Binder variants against a DUF6973 domain-containing protein

The target, a DUF6973 domain-containing protein from Bacteroidota: MNQSVEKSVLWAKKITDLHEQLAPNSCLEMQMDLHNNKIGRVIFVEHKLYQENQEIIISVLKEKIKTAGLISKPSEIENFNNEFVYLEEL

The starting minibinder: RERALEVFRELLPRVERRVEELSGDPRFREQLIDLLARPAGRVVARRRGPRAGRRHARRFARAVRERYPDFDPTPEELRDVALIVLIEFVLNL

Predicted starting complex, target first:
Amino acid sequence: MNQSVEKSVLWAKKITDLHEQLAPNSCLEMQMDLHNNKIGRVIFVEHKLYQENQEIIISVLKEKIKTAGLISKPSEIENFNNEFVYLEEL
Amino acid sequence: RERALEVFRELLPRVERRVEELSGDPRFREQLIDLLARPAGRVVARRRGPRAGRRHARRFARAVRERYPDFDPTPEELRDVALIVLIEFVLNL
Repeated sequence: MNQSVEKSVLWAKKITDLHEQLAPNSCLEMQMDLHNNKIGRVIFVEHKLYQENQEIIISVLKEKIKTAGLISKPSEIENFNNEFVYLEEL
Repeated sequence: RERALEVFRELLPRVERRVEELSGDPRFREQLIDLLARPAGRVVARRRGPRAGRRHARRFARAVRERYPDFDPTPEELRDVALIVLIEFVLNL
């Protein structure tokens, strides 16, 4: 990973962390968002999305979303170390 | 519901086109911040309603400008930052 991509990942983290600090989120929503944000940054680097076109980026995300874990409480997030998580719909 | 993927399909081409336009402009920072504020507001709007979303988008853009005055991506970094941030916001819808 080149130095430019590393800098971009760090800035993306700062920007989205700020979003979470300002957003009117519940504790569960915030913990889910921080987790998914981390996974998103990992995927960006691991799958080299910085050099891919739109169709490939969408395909990679589609595959990762298929394996996302359903949670209903914060303690369940630790069970999904390399997967997105989502909240149960009412 | 595959809402996140649908939103991503809608937004990704628009974001990439805008980033391509910005890469020829020496004032990337302000325009990139405004570009990112839209999906940030959309996340909050989905969870708390459109008024809350618009308020958040304004607060977010202001906060990025004020707290990260050294956020000044190069043309090469524009796409990467915008793409990562878009991925993170869309996944939170």

All structures and binding outcomes here are computer predictions, not measurements.

Q: The starting design is the first incumbent, the best design so far. Its R9 touches target I58, R48 meets target P24 and E29, and Y68 lies against target W11, K14 and L18. What do the replacements R9Y, R48L and Y68A do?

A: Computed binding goes down sharply. Y9 still touches target I58, but L48 gives up a salt bridge and a hydrogen bond, and A68 only grazes target W11 and K14. Losing either the polar links or the ring could be responsible.

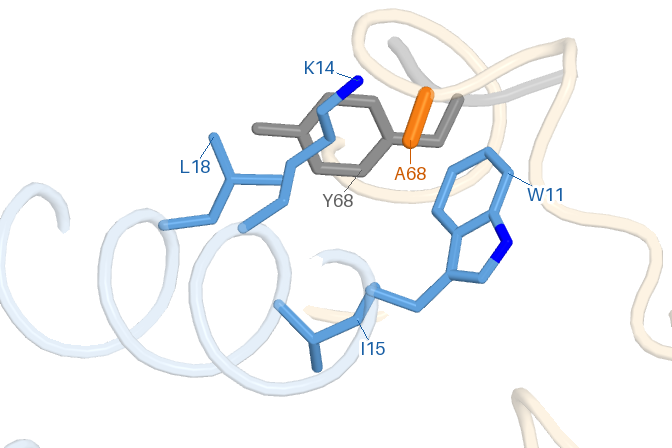
Y68A beside target W11, K14, I15 and L18, with the old side chain gray, the new one orange and target residues blue. The close-ups each come from a single predicted structure, whose polar contacts are dashed; the description keeps to bonds found in a majority of the models.

Q: Binder F8 rests on target I57, I58 and L61, L12 on target Q54 and I58, and E77 pairs with target K7. How does a design with F8W, L12F and E77D fare?

A: The modelled interface deteriorates. W8 loses target L61, F12 trades target I58 for I57, and binder E16 leaves target Q54. D77 hydrogen-bonds to target S4 but forms no salt bridge. The rings may be too bulky, or aspartate too short.

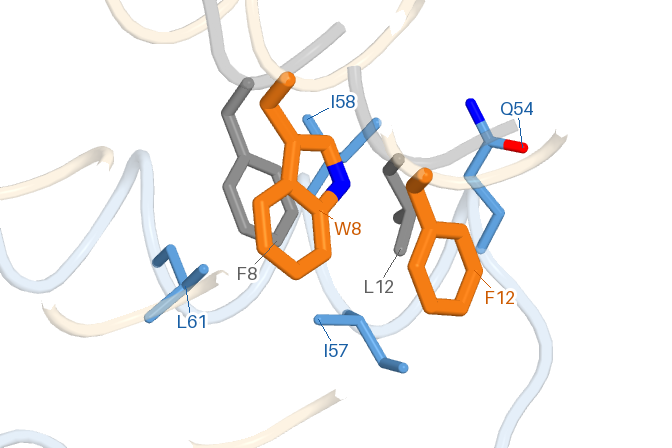
F8W and L12F with target Q54, I57, I58 and L61.

Q: What follows from P13T, R67Y and I84L, where P13 touches target Q54, R67 meets target L18 and Q21, and I84 sits among target S8, V9, A12 and F44?

A: Predicted affinity is about the same, and the incumbent stays. T13 gains a hydrogen bond to target Q54, Y67 loses the one to target Q21, and L84 keeps similar neighbours. Small effects may cancel.

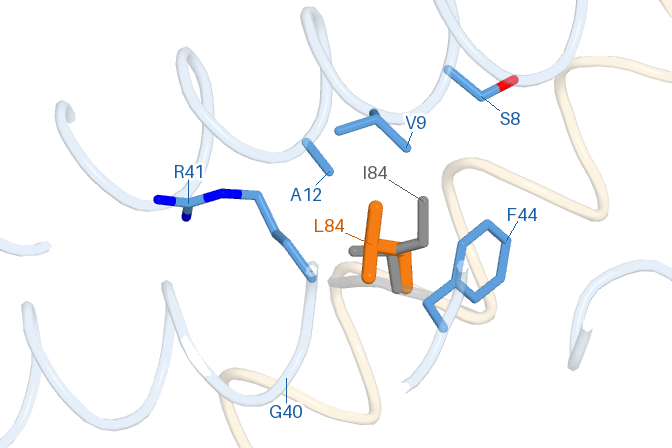
I84L among target S8, V9, A12, R41 and F44.

Q: Binder E76 only brushes target N2 and S4, while I84 nestles against target V9, A12 and F44. What about E76K with I84M?

A: This is a predicted loss. K76 remains peripheral and M84 adds target R41, while binder L83 slips off target I57. The contacts give no clear explanation, though flexible methionine may cost more to hold in place.

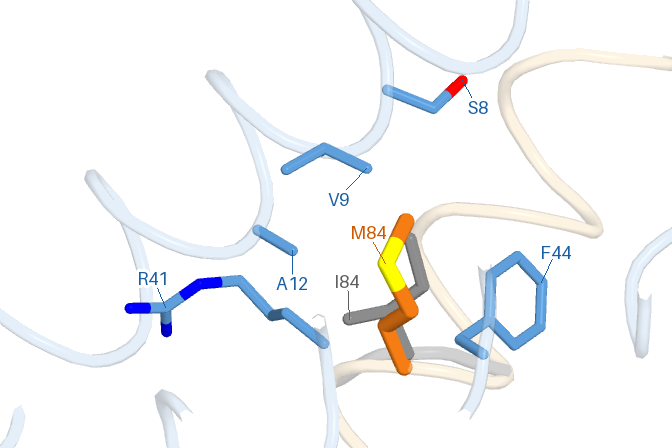
I84M among target S8, V9, A12, R41 and F44.

Q: Binder A40 skims target H19, and E88 forms a hydrogen bond to target T16 and a salt bridge with target R41. What happens with A40P and E88Q?

A: Predicted affinity is lower. Neutral Q88 keeps the hydrogen bond but not the salt bridge. P40 still skims target H19, yet nearby binder V43, V44 and R47 lose contacts. The missing charge or a proline-distorted helix could explain it.

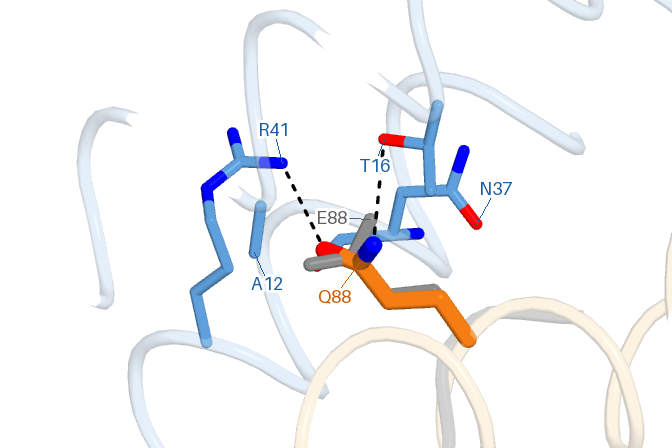
E88Q near target A12, T16, N37 and R41.

Q: Binder A63 touches target L18, F89 covers target T16 and H19, and L91 meets target I65 and F84. What comes of A63S, F89Y and L91V?

A: Computed binding goes down. S63 keeps its contact, but Y89 leaves target T16 and V91 exchanges target I65 for N36. Poorer hydrophobic packing is a likely cause.

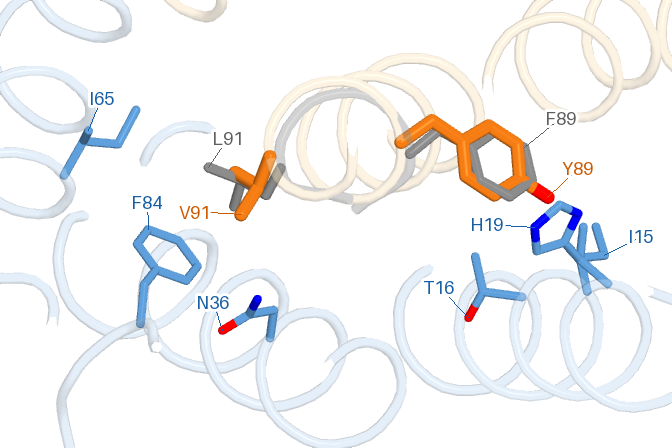
L91V and F89Y with target T16, H19, N36, I65 and F84.

Q: On the binder's fourth helix, D80 lies against target F44 and I87 against target L61. How do D80N and I87N compare with the incumbent?

A: They bring a large predicted gain, and this design becomes the incumbent. Both contacts persist, N87 also reaches target G40, and binder V81 now meets target A12. Removing a charge beside a phenylalanine ring plausibly lowers the cost of shedding water, and asparagine may fit better beside the glycine. Neither replacement is tested alone.

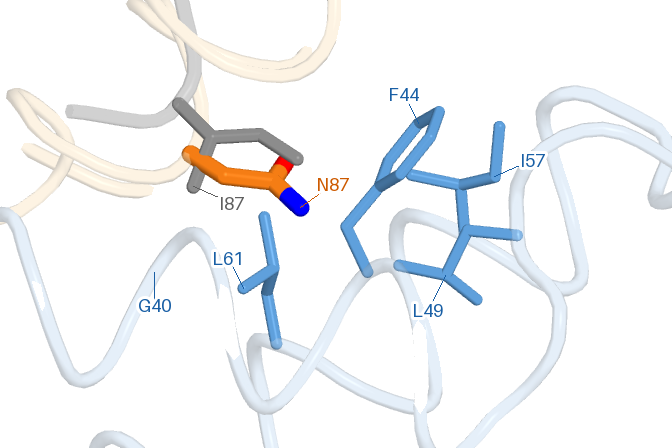
I87N near target G40, F44 and L61.

Q: Binder R47 pairs with target D33, I84 sits against target S8, V9 and F44, and E88 pairs with target R41. What do R47K, I84W and E88W do?

A: They are predicted to destabilize the complex greatly. K47 pairs with target E29 instead, W84 leaves target S8 and V9, and W88 hydrogen-bonds to target N37 but loses the salt bridge. Two tryptophans probably crowd this face of the helix.

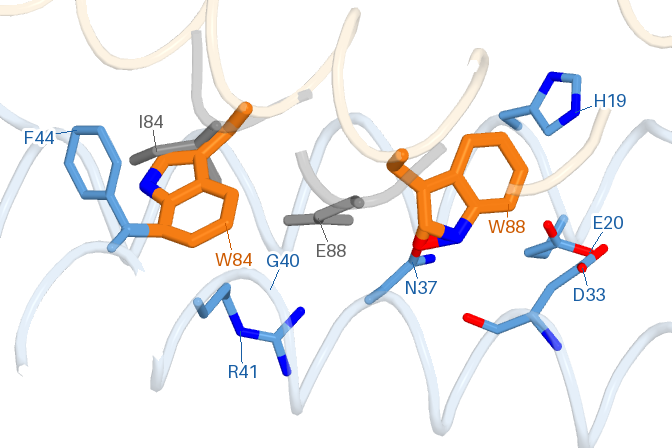
E88W and I84W with target N37, G40, R41 and F44.

Q: Binder F71, in a loop, lies on target W11 and I15, and V81 touches target S8 and A12. How do F71Y and V81A fare?

A: Predicted affinity is much lower. Y71 loses target I15, and A81 trades target A12 for W11. A hydroxyl may suit this nonpolar patch poorly, and alanine may leave space unfilled.

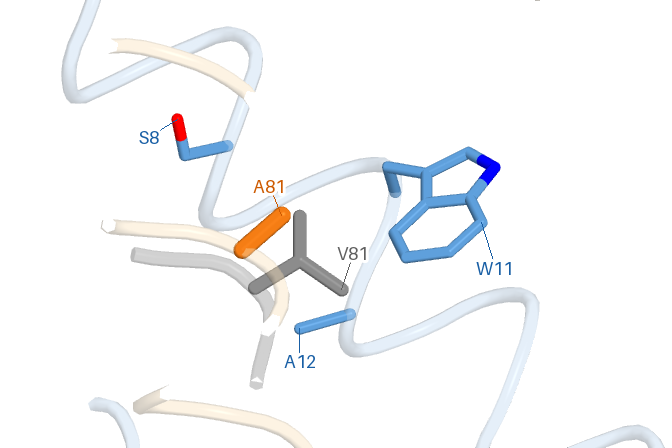
V81A beside target S8, W11 and A12.

Q: Binder R1 touches target I65 and Y86, H56 hydrogen-bonds to target H19, and D70 rests on target W11. What follows from R1F, H56M and D70M?

A: The result is a large predicted loss. The binder cannot be placed reliably, so there are no new contacts to explain it.

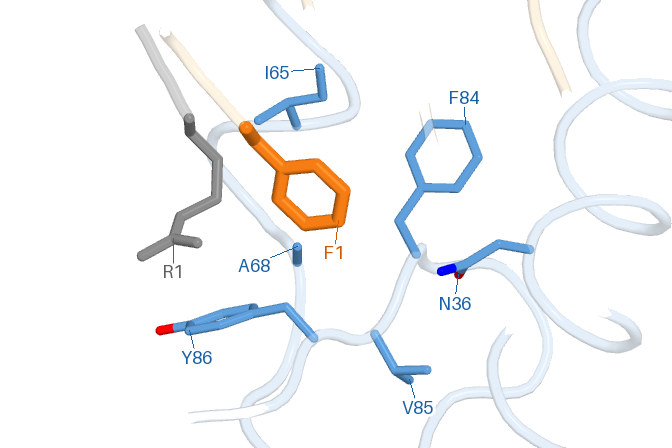
R1F with target I65, F84 and Y86.

Q: Binder L32 has no consistent target contact, V81 touches target S8 and A12, and N92 hydrogen-bonds to target D33. What about L32A, V81I and N92Q?

A: The modelled interface improves, and the incumbent takes on all three replacements. I81 adds target W11, A32 still has no regular partner, and Q92 only skims target D33 and N37. Isoleucine's extra carbon probably fills space beside the tryptophan, though its effect is not isolated.

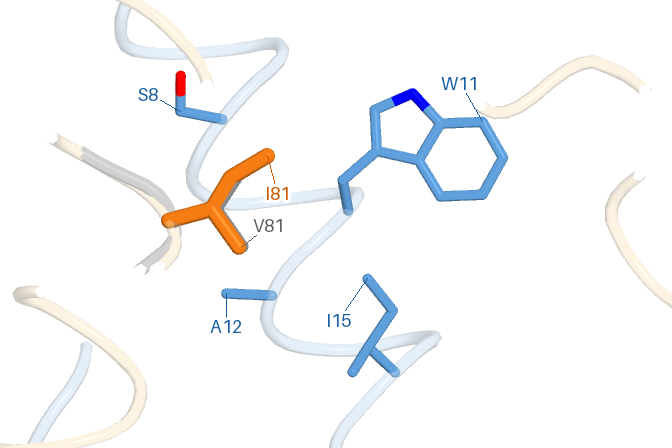
V81I beside target S8, W11, A12 and I15.

Q: Binder V64 grazes target L18, and F71 covers target W11 and I15. What happens with V64K and F71R?

A: Computed binding goes down steeply. K64 reaches target I15, but R71 loses both ring contacts and sits near target K7, while binder Y68 leaves target W11 and K14. Lost packing and repulsion between positive charges may both contribute.

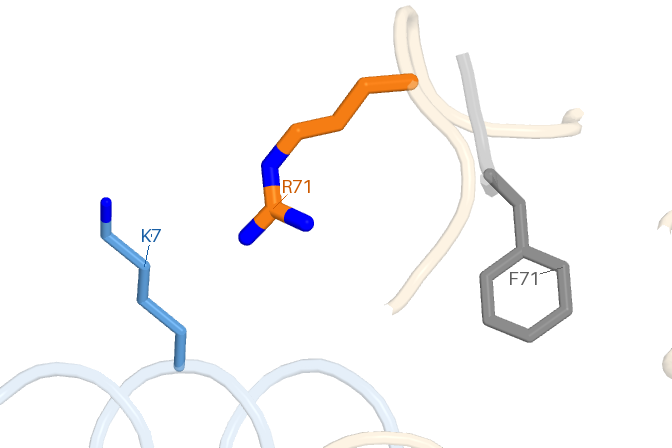
F71R near target K7, with the old binder laid onto the new pose.

Q: How do L12V and V64S fare, given that L12 touches target Q54, I57 and I58 and V64 just reaches target L18?

A: Computed binding is essentially unchanged, so the incumbent stays. V12 keeps only target Q54, and S64 remains marginal. A new hydrogen bond from binder Y68 to the backbone of target K14 may help offset the losses.

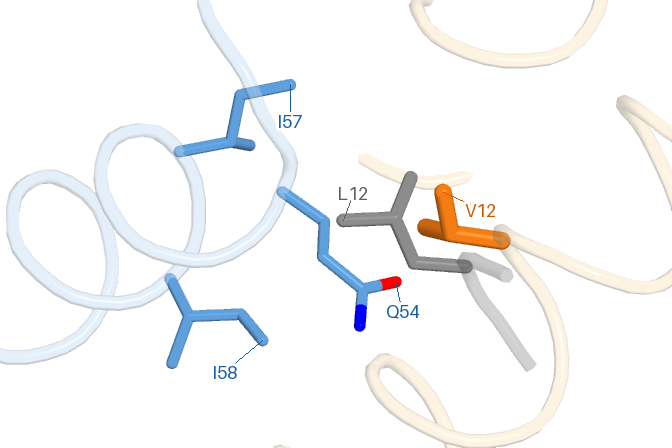
L12V with target Q54, I57 and I58.

Q: Binder L5 meets target K62 and I65, A63 meets target L18, and I81 sits against target S8, W11 and A12. What do L5F, A63T and I81V do?

A: The modelled interface deteriorates badly, even though F5 adds target I58 and L61 and T63 adds target L22. V81 keeps only target S8, and binder L12 leaves target I57 and I58. The ring may displace the first helix, and valine may underfill its site.

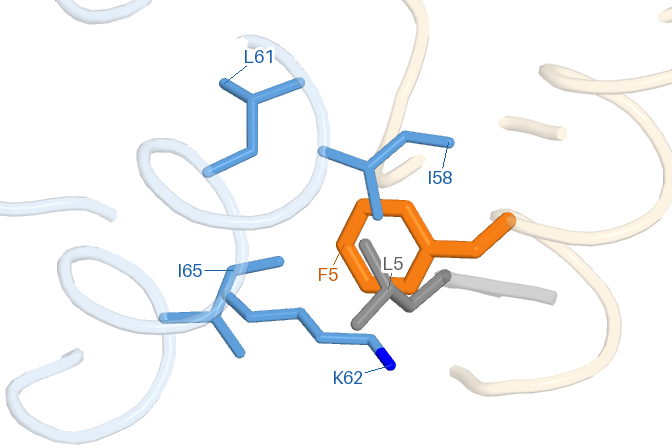
L5F among target I58, L61, K62 and I65.

Q: Binder L12 lies on target Q54, I57 and I58, N87 touches target G40 and L61, and E88 pairs with target R41. What comes of L12W, N87I and E88Q?

A: They are predicted to destabilize the complex. W12 keeps only target Q54, I87 loses target G40, and Q88 forms hydrogen bonds but no salt bridge. Each echoes an earlier comparison, and any could contribute.

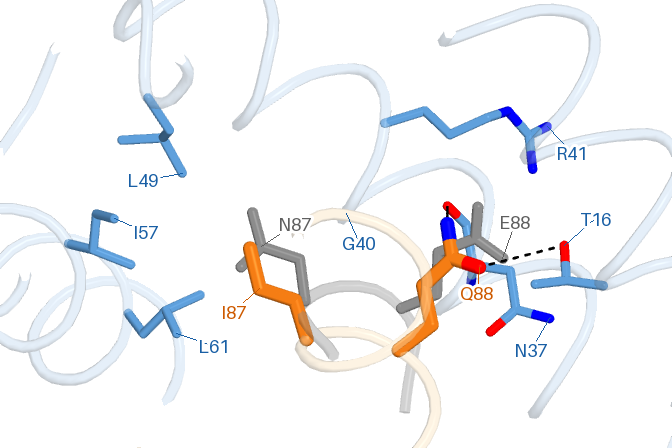
E88Q and N87I with target T16, N37, G40, R41 and L61.

Q: Binder R48 hydrogen-bonds to the backbone of target P24, F71 rests on target W11 and I15, and E88 engages target T16 and R41. What about R48L, F71Y and E88R?

A: Predicted affinity is far lower. L48 loses its hydrogen bond, and Y71 again loses target I15. R88 abandons target T16 and R41 for salt bridges with target E20 and D33, which apparently cannot make up for the losses.

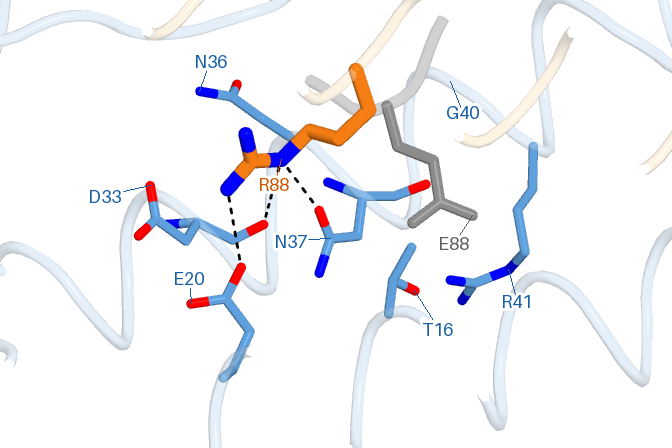
E88R with target T16, E20, D33, N37 and R41.

Q: Binder R1 hydrogen-bonds to the backbone of target I65, L12 touches target Q54, I57 and I58, and H56 meets target H19, L22 and A23. What follows from R1W, L12S and H56L?

A: This is a large predicted loss. W1 gains target F84 but loses the hydrogen bond, S12 only hydrogen-bonds to target Q54, and L56 keeps just target L22. Losing the histidine's link to target H19 or the leucine's packing may be responsible.

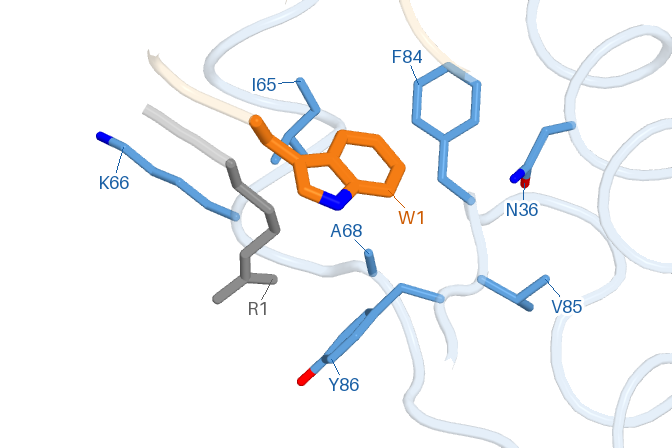
R1W with target I65, F84 and Y86.

The best design overall carries L32A, D80N, V81I, I87N and N92Q, and its predicted affinity is much higher than the start's: RERALEVFRELLPRVERRVEELSGDPRFREQAIDLLARPAGRVVARRRGPRAGRRHARRFARAVRERYPDFDPTPEELRNIALIVLNEFVLQL

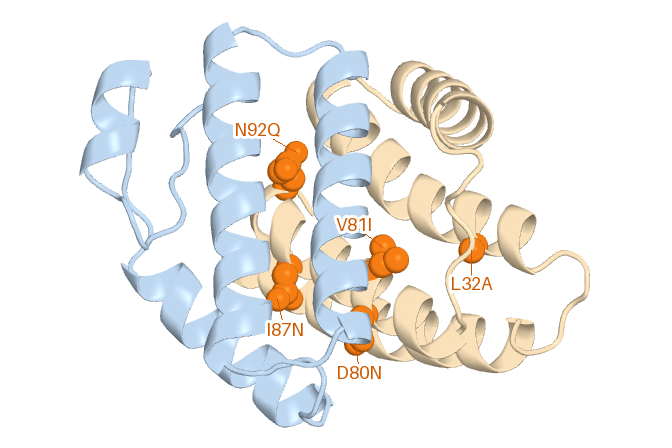
The final complex, target pale blue and binder pale orange, with side chains that differ from the start as orange spheres.

Because replacements come in groups, preferences at single positions are inferences. The predictions favor a fourth binder helix with neutral asparagine at 80 beside target F44, isoleucine at 81 against target W11, isoleucine or leucine at 84, asparagine at 87 near target G40, and glutamate at 88 to pair with target R41.

Around that helix, they favor binder Y68 and F71 over target W11, binder H56 and F89 beside target H19, and binder R47 and R48 making polar links around target P24 and N25. On the first helix, they favor L5, F8 and a modest aliphatic residue at 12, facing the target stretch from Q54 to I65. They disfavor larger rings at binder positions 5, 8, 12 and 84, a hydroxyl or positive charge at 71, a smaller side chain at 81, and loss of the negative charge at 88.